Researcher: The target is a helix-turn-helix protein from Alphaproteobacteria, possibly a single domain of it: MTPQQCKAARAMLGLSQDGLAKRSGVAVSSIIPFEKGQRAPRNATLAAIRTALEAAGVEFIEENGGGAGVRLRR

The starting binder is a nanobody, numbered sequentially along its chain: EVQLVESGGGLVQAGGSLRLFCAASGFTLSSVDSAWLRQAPGKRREWVALISKDGDTNYADSVKDRFTISRDNAKNTVSLQMNSLKPEDTAIYFCARLGDDISRLWGQGTQVTVSS

Predicted starting complex, target first:
């Protein structure tokens, strides 16, 4: 999960960074620098964020030619 | 009541420019994160651009360096400047408020059509 995918996912769900922190159980101070590309979070933190987004209906796309992306599974 | 209204869409030739506006009522845009989303006919909605409440901007790779999101706190509006438009940018564009819980608070959208 890239910073781009994280931003796209929460934007499509209507979630702020604080909202994502609440749902994933991580500190917002881990999300902010990750999305800015300033700091890579620990793998456990990244997995918690990804799991929360996937549970909310996000599907992460890793595609050649079309680029990596995000969509709502529903 | 809380409301978002998009405007500024239209028909434009490829390579052209448009500026979209999003007017908010019932809340202050400077206190929340905001985003532009778009949906082409027969396709899923996708994220375009994001501005955080502290002013940081972010863009989908497909629009990076062509689109610019900005916020005018005095007018309580968010805008999207779209340059070097391509036919694949054709979509209904939605302004969205990003909050603490999952919400789908966006307007009715504004149509952008880019002809080749």
């Amino acid at each position: 999960m890239t910073p781009q995918q994280c931003k796209a996912a929460r934007a499509m769900l209507g979630l702020s960074q604080d909202g994502l922190a609440k749902r994933s159980g991580v500190a917002v101070s881990s999300i902010i620098p990750f999305e800015k590309g300033q700091r890579a979070p620990r793998n456990a933190t990244l997995a918690a964020i990804r799991t929360a987004l996937e549970a909310a209906g996000v599907e992460f796309i890793e595609e050649n030619g079309g680029g990596a992306g995000v969509r709502l599974r529903r | 009541e809380v409301q978002l209204v998009e405007s500024g869409g239209g028909l434009v030739q490829a390579g052209g420019s448009l500026r979209l506006f999003c007017a908010a009522s019932g809340f202050t845009l400077s206190s929340v994160d905001s985003a532009w989303l778009r949906q082409a006919p027969g396709k899923r909605r996708e994220w375009v651009a994001l501005i955080s409440k502290d002013g940081d901007t972010n863009y989908a790779d497909s629009v990076k360096d062509r689109f610019t999101i900005s916020r005018d706190n005095a007018k309580n509006t968010v805008s999207l400047q779209m340059n070097s438009l391509k036919p694949e940018d054709t979509a209904i564009y939605f302004c969205a408020r990003l909050g603490d819980d999952i919400s789908r608070l966006w307007g009715q959208g504004t149509q952008v059509t880019v002809s080749s």

Where does it sit?

Modeller: The binder's CDR3 loop lies along the target's Leu13 to Ser16. Its framework Trp47 covers the helix bearing target Lys7 and Ala11, and its Asp33 forms a salt bridge with target Arg10. All structures and changes in binding here come from a computational model, not from measurement.

Researcher: What happens with arginine in place of Asn58 in CDR2, plus valine in place of Leu98 and leucine in place of Arg104 in CDR3?

Modeller: The modelled interaction gets much weaker. Asn58 hydrogen-bonds to the target's Lys7, and Leu98 rests against its Ala11 and Gly14 to Ser16. Arginine near Lys7 could be repelled, but the variant cannot be placed reliably, so its contacts are unknown.

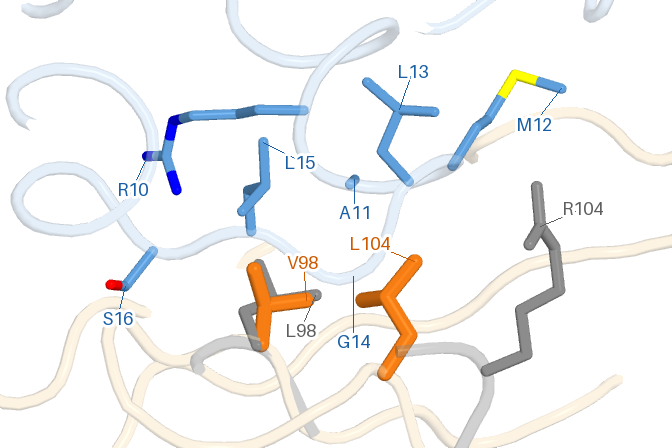
Binder Val98 and Leu104 overlaid on the earlier pose near target Arg10 to Ser16, with old side chains gray, new ones orange and the target blue. These views use one predicted model apiece and draw its polar contacts as dashes; the description keeps to bonds found in a majority of the models.

Researcher: And glutamate in place of Asp56 in CDR2, with leucine in place of Gly99?

Modeller: That is predicted to be harmless, with no gain, so the start remains the running best. Position 56 loses its salt bridge to the target's Lys36. Leu99 keeps glycine's hydrogen bonds to target Gly14 and Ser16, which use the binder's backbone and need no particular side chain.

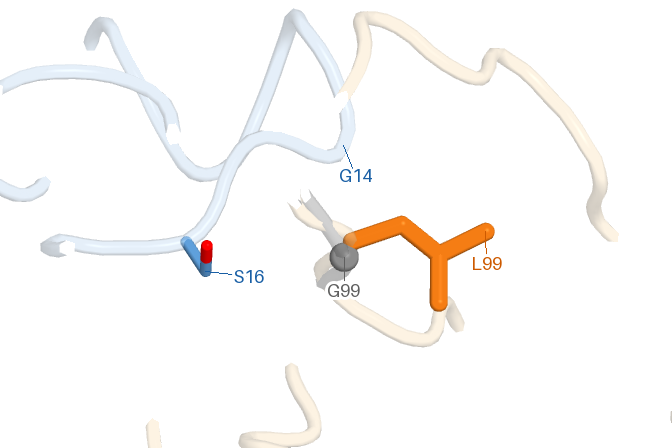
Leucine in place of binder Gly99, beside target Gly14 and Ser16.

Researcher: Within CDR3, how about tyrosine in place of Arg97, glutamine in place of Ile102 and proline in place of Arg104?

Modeller: By the score, this variant is inferior. Ile102 lies against the target's Leu13, Leu15 and Arg23, whereas polar glutamine only grazes Leu15. Pro104 meets target Gly14, but Tyr97 finds no lasting partner and the binder's Trp47 leaves target Lys7 and Ala11. Reduced nonpolar contact may be the cost.

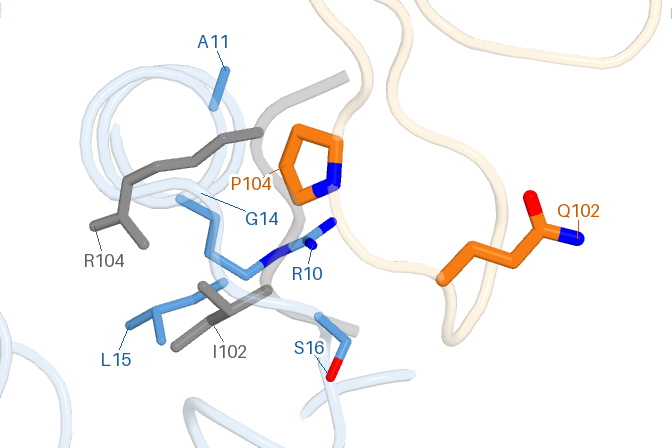
Binder Gln102 and Pro104 near target Gly14 to Ser16, with the old binder overlaid on the new pose.

Researcher: Isoleucine in place of Leu98, with asparagine in place of Asp100?

Modeller: The pair is predicted to be harmful. Ile98 touches the same residues as leucine, and Asn100 adds a hydrogen bond to the target's Ser16. However, the binder's Asp33, Lys53 and Asp56 lose their salt bridges to target Arg10, Asp18 and Lys36, which may outweigh that.

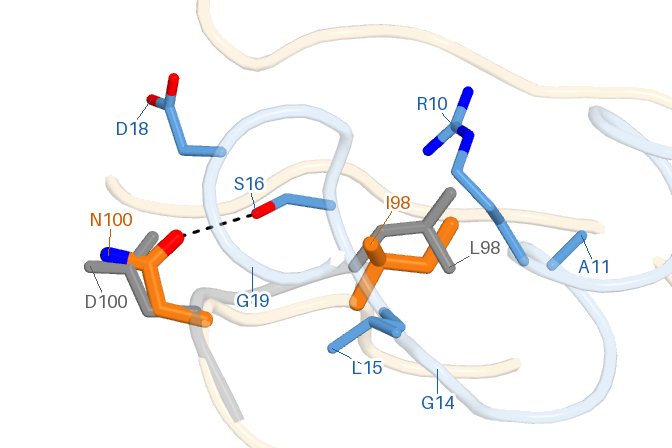
Binder Ile98 and Asn100 near target Arg10, Ala11 and Ser16.

Researcher: What about arginine in place of Asp54, phenylalanine in place of Tyr59 and valine in place of Ser103?

Modeller: The modelled interaction weakens sharply, and no dependable pose emerges. In the running best, Asp54 has no steady partner, while Tyr59 and Ser103 bond through their backbones to the target's Gln4 and Leu13. The new residues could in principle do likewise, so contacts leave this unexplained.

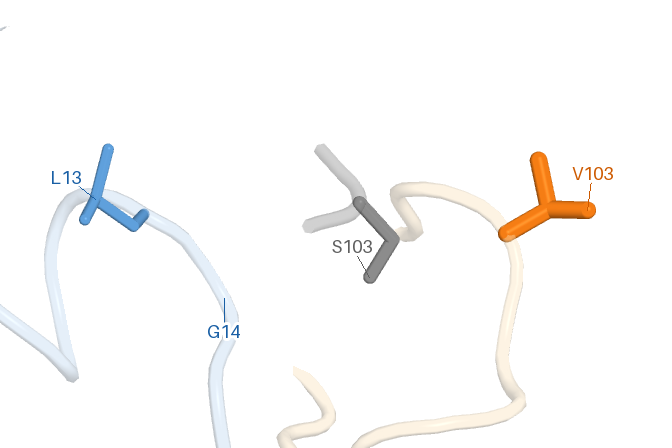
Binder Val103 overlaid on the earlier pose beside target Leu13 and Gly14.

Researcher: Suppose we combine phenylalanine in place of Tyr59, aspartate in place of Leu98 and leucine in place of Gly99.

Modeller: That is far inferior by the score, with no trustworthy placement. Leu99 was tolerated earlier, so suspicion falls on the others. Aspartate puts a short, charged side chain where leucine covers the target's Ala11 and Leu15, but Phe59 also featured in the previous variant.

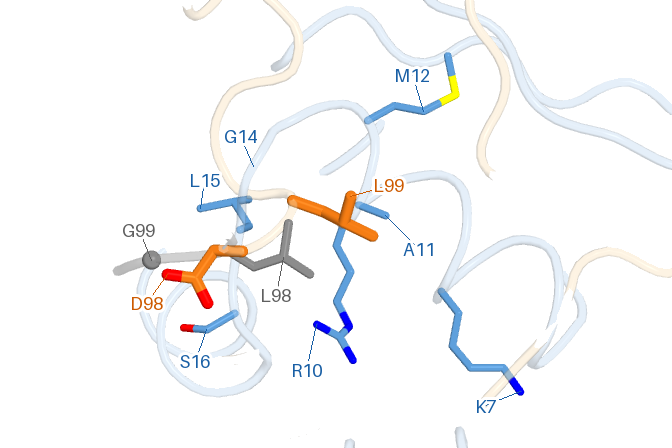
Binder Asp98 and Leu99 overlaid on the earlier pose near target Arg10, Ala11 and Leu15.

Researcher: Aspartate in place of Asn58, methionine in place of Leu98 and proline in place of Ser103?

Modeller: Together they are predicted to be very harmful, and the binder's position becomes uncertain. Proline lacks a backbone NH and restricts the loop, which might disrupt the bond from position 103 to the target's Leu13. The other mutations also alter contact residues, so blame cannot be assigned.

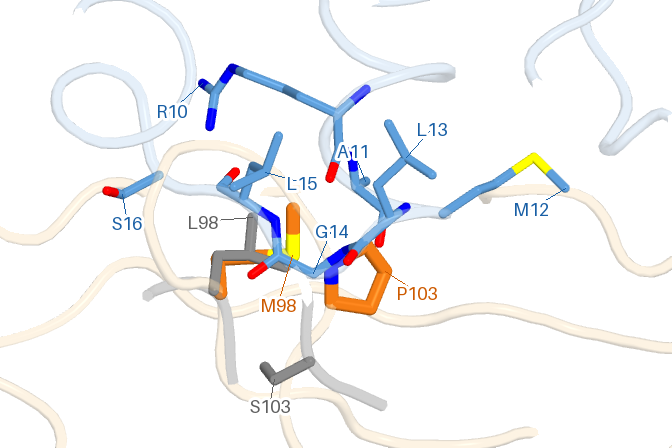
Binder Met98 and Pro103 overlaid on the earlier pose near target Ala11 to Ser16.

Researcher: How does phenylalanine in place of Leu29 in CDR1 fare with isoleucine in place of Leu98?

Modeller: The modelled interaction gets weaker. Position 29 makes no steady target contact either way, and Ile98 retains leucine's neighbours. As in the other Ile98 variant, salt bridges to the target's Asp18 and Lys36 disappear. Isoleucine's branching near the backbone may subtly reseat the binder.

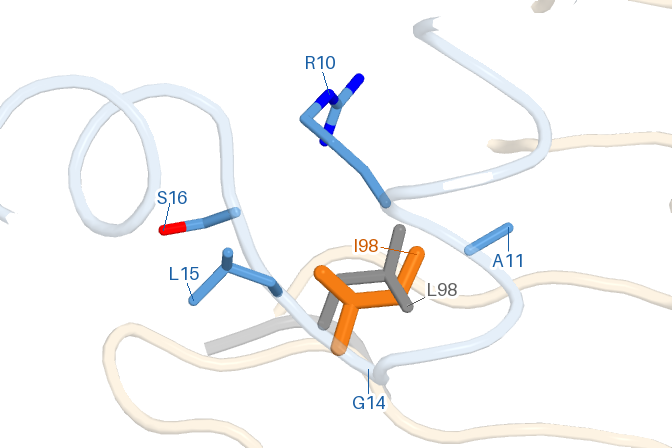
Isoleucine in place of binder Leu98, near target Ala11, Leu15 and Ser16.

Researcher: And glutamate in place of Leu98, with glycine in place of Ser103?

Modeller: This variant is superior by the score and becomes the running best. Glu98 trades leucine's packing for a salt bridge with the target's Arg10, perhaps reaching where the shorter aspartate could not. Gly103 gives up the backbone bond to target Leu13, and the binder's Leu37 moves from target Ala11 to Met12. The charge pair is a plausible cause, though glycine's flexibility may contribute.

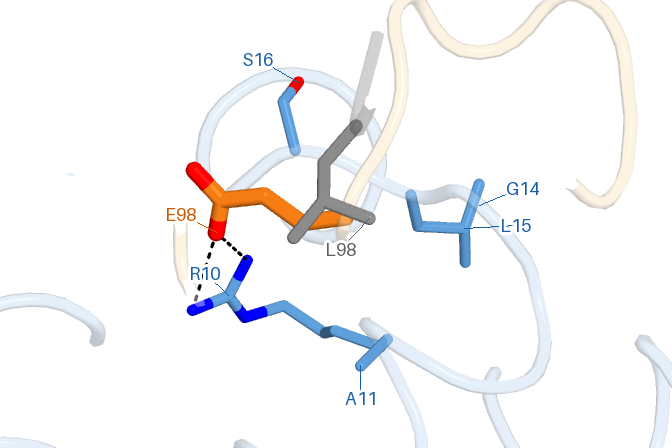
Glutamate in place of binder Leu98, near target Arg10 and Ala11.

Researcher: On that design, what about aspartate in place of Ser52 in CDR2 and serine in place of Asp100?

Modeller: The modelled interaction gets stronger, and both carry forward in the new running best. The old residues hardly reach the target. Now Asp52 forms a salt bridge with its Lys7, Ser100 makes a backbone hydrogen bond with its Gly14, and the binder's Arg104 gains one with its Leu13. Charge matching and a better seated loop could both help.

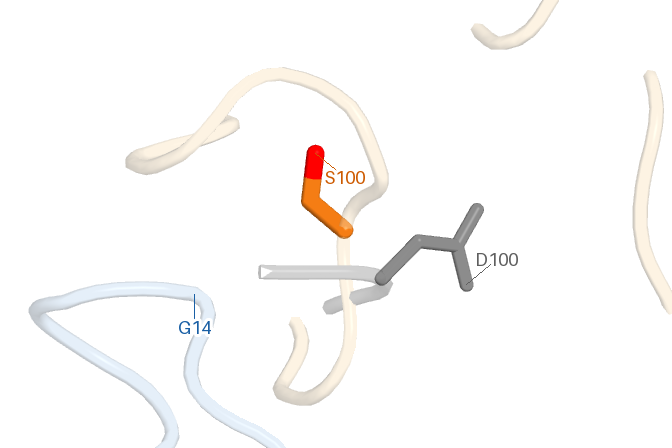
Serine in place of binder Asp100, beside target Gly14.

Researcher: Tyrosine in place of Leu50 in CDR2, with lysine in place of Arg104?

Modeller: These are predicted to be strongly harmful. Tyr50 extends leucine's contact with the target's Lys7 to Ala8 and Ala11. But Arg104 lies against target Leu13 and hydrogen-bonds to the backbones of Leu13 and Ala56, and lysine keeps none of this. Charge alone seems insufficient, although tyrosine's bulk could also interfere.

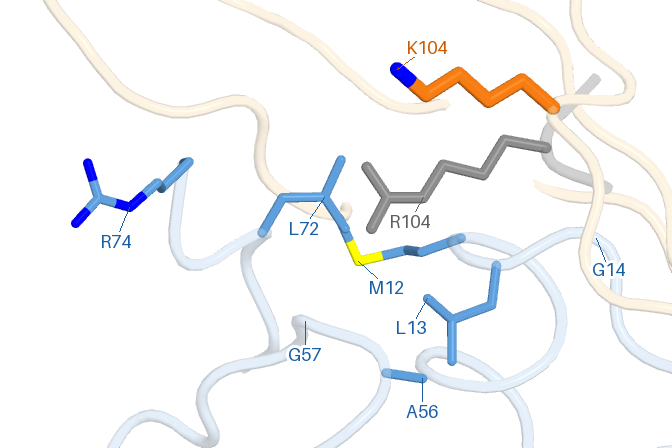
Lysine in place of binder Arg104, near target Leu13 and Ala56.

Researcher: What of glycine in place of Ala96, glutamine in place of Gly99 and serine in place of Arg104?

Modeller: The score puts this variant far below the running best, and its pose is unreliable. Ala96 only brushes the target's Ala11, but Gly99 bonds to the backbone of target Gly14 and Leu15. Serine is probably too short to replace arginine's link to target Ala56.

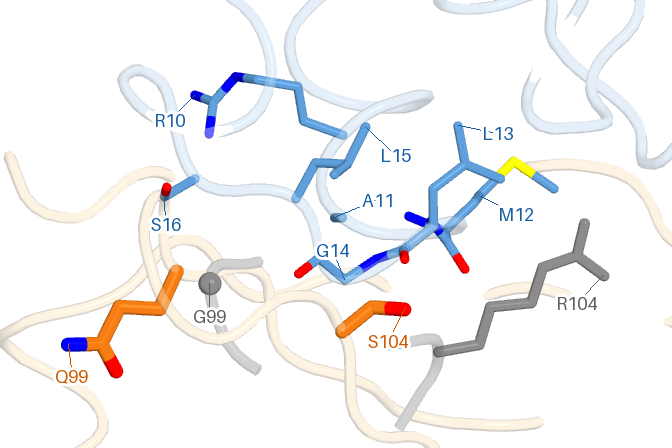
Binder Gln99 and Ser104 overlaid on the earlier pose near target Leu13 to Leu15.

Researcher: Leucine in place of Asp52, and threonine in place of Ser100?

Modeller: The modelled interaction gets far weaker, with no credible pose. Leucine cannot form a salt bridge with the target's Lys7, and branched threonine might distort the backbone that meets its Gly14. Either could be responsible.

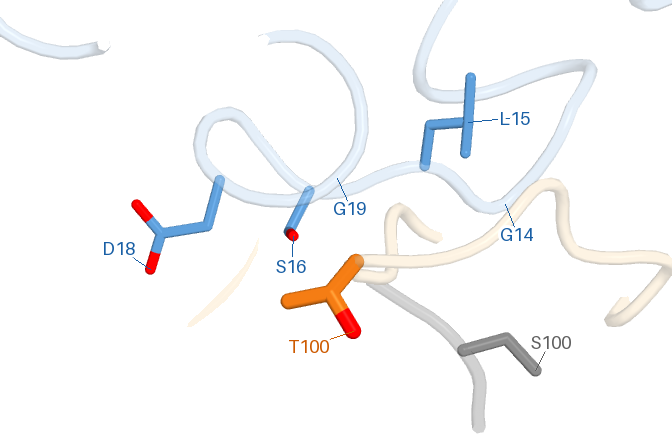
Binder Thr100 overlaid on the earlier pose near target Gly14 to Ser16.

Researcher: How about serine in place of both Asn58 and Ile102?

Modeller: The score is essentially unchanged, and the running best stands. Ser58 still touches the target's Gln4 but drops asparagine's hydrogen bond to its Lys7, perhaps dispensable with binder Asp52 engaging that lysine. Position 102 by now has no steady contact to lose.

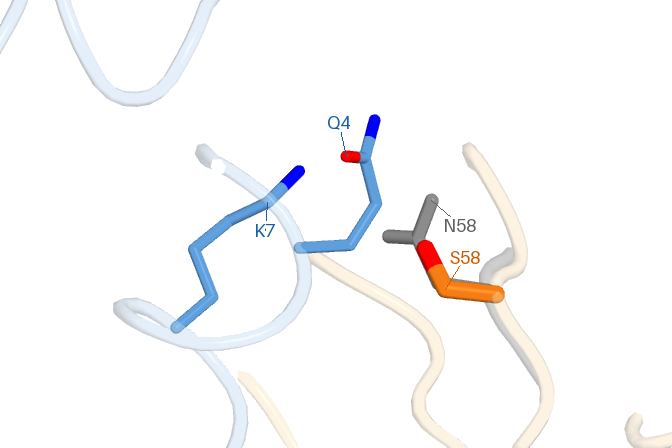
Serine in place of binder Asn58, near target Gln4 and Lys7.

Researcher: And threonine in place of Ser34 in CDR1, serine in place of Asn58 and glycine in place of Asp101?

Modeller: The combination is predicted to be helpful and becomes the running best. Contacts do not explain it: Thr34 has no steady partner, Ser58 behaves as before, and Gly101 merely skims the target's Gly14. Since Ser58 brought no gain in the previous variant, the other mutations may act through loop shape or reduced charge.

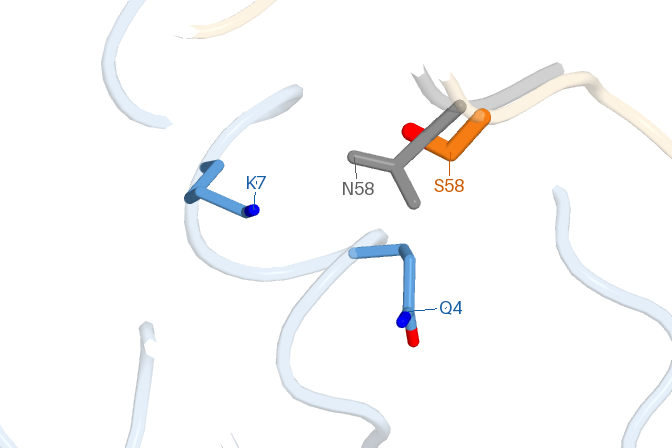
Serine in place of binder Asn58, beside target Gln4 and Lys7.

Researcher: Alanine in place of Glu98, with aspartate in place of Ser100?

Modeller: This is markedly inferior by the score. Ala98 touches the target's Ala11 but forfeits the salt bridge to its Arg10. The backbone bonds from binder positions 100 and 104 to target Gly14 and Leu13 also go, so both charge pairing and loop fit appear to suffer.

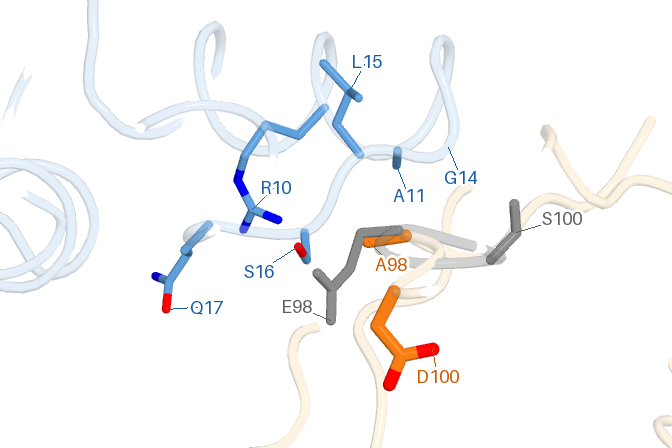
Binder Ala98 and Asp100 near target Arg10, Ala11 and Ser16.

Researcher: What about arginine in place of Lys53, valine in place of Gly99 and serine in place of Arg104?

Modeller: The modelled interaction becomes substantially weaker. Position 53 loses only a faint contact with the target's Gln17, and Val99 still bonds to the target backbone. Ser104, however, loses all of arginine's contacts, and binder Ser100 lets go of target Gly14. That suggests Arg104 helps anchor the loop.

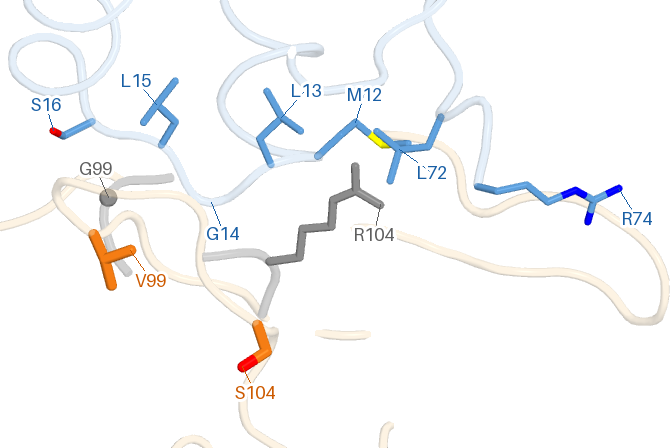
Binder Val99 and Ser104 near target Leu13 to Ser16.

Researcher: Asparagine in place of Ala35 in CDR1, with glutamate in place of Asp54?

Modeller: The prediction is that they are very harmful. Asn35 presses against the target's Ala11, which alanine only grazes, and Glu54 loses a slight contact with its Lys36. The pose shifts, separating binder Leu37 from target Met12 and breaking binder Arg45's backbone bond with target Leu72. A larger polar residue may fit poorly against Ala11.

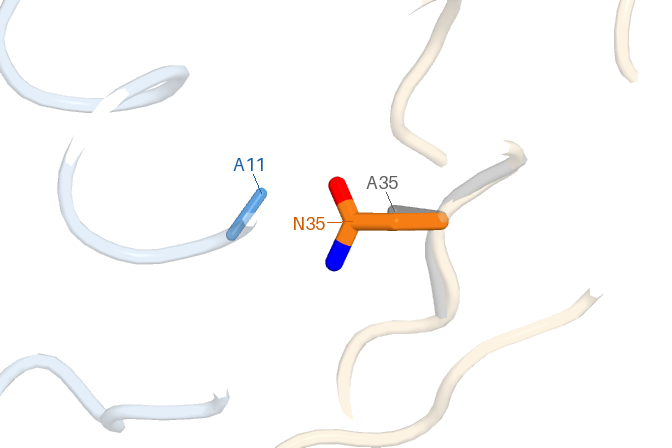
Binder Asn35 beside target Ala11, with the old binder overlaid on the new pose.

Researcher: Which design is best overall?

Modeller: The one carrying Thr34, Asp52, Ser58, Glu98, Ser100, Gly101 and Gly103, far superior to the start by the score and with a confidently predicted interface: EVQLVESGGGLVQAGGSLRLFCAASGFTLSSVDTAWLRQAPGKRREWVALIDKDGDTSYADSVKDRFTISRDNAKNTVSLQMNSLKPEDTAIYFCAREGSGIGRLWGQGTQVTVSS

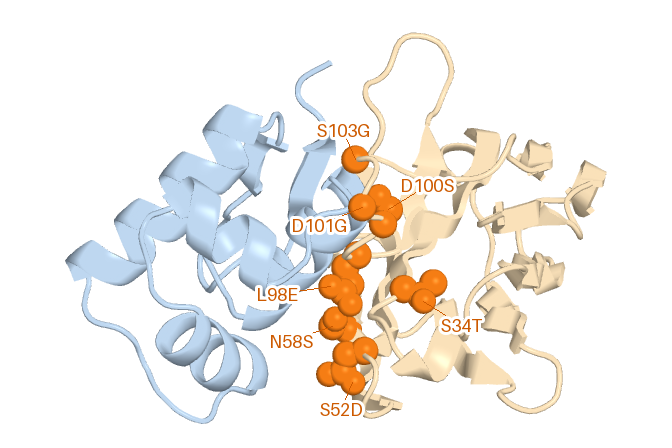
The whole final complex, with the target pale blue, the binder pale orange and side chains that differ from the start as orange spheres.

Researcher: What does this target want from a binder?

Modeller: The predictions favor acidic side chains facing its basic helix: binder Asp52 for target Lys7, and binder Asp33 and Glu98 for target Arg10. They favor CDR3 backbone bonds to target Leu13 to Leu15, with small residues at binder positions 99 to 101 and Arg104 reaching target Ala56. The binder's Leu37, Trp47 and Leu50 supply nonpolar cover for target Met12 and Ala8, while its Arg45 and Trp47 pair backbones with target Leu72 and Val70.

Since mutations came in groups, the cautions are inferences. The predictions argue against removing the acids at binder positions 52 and 98, replacing Arg104, putting proline in CDR3, or enlarging Ala35 or Leu50 against target Ala11.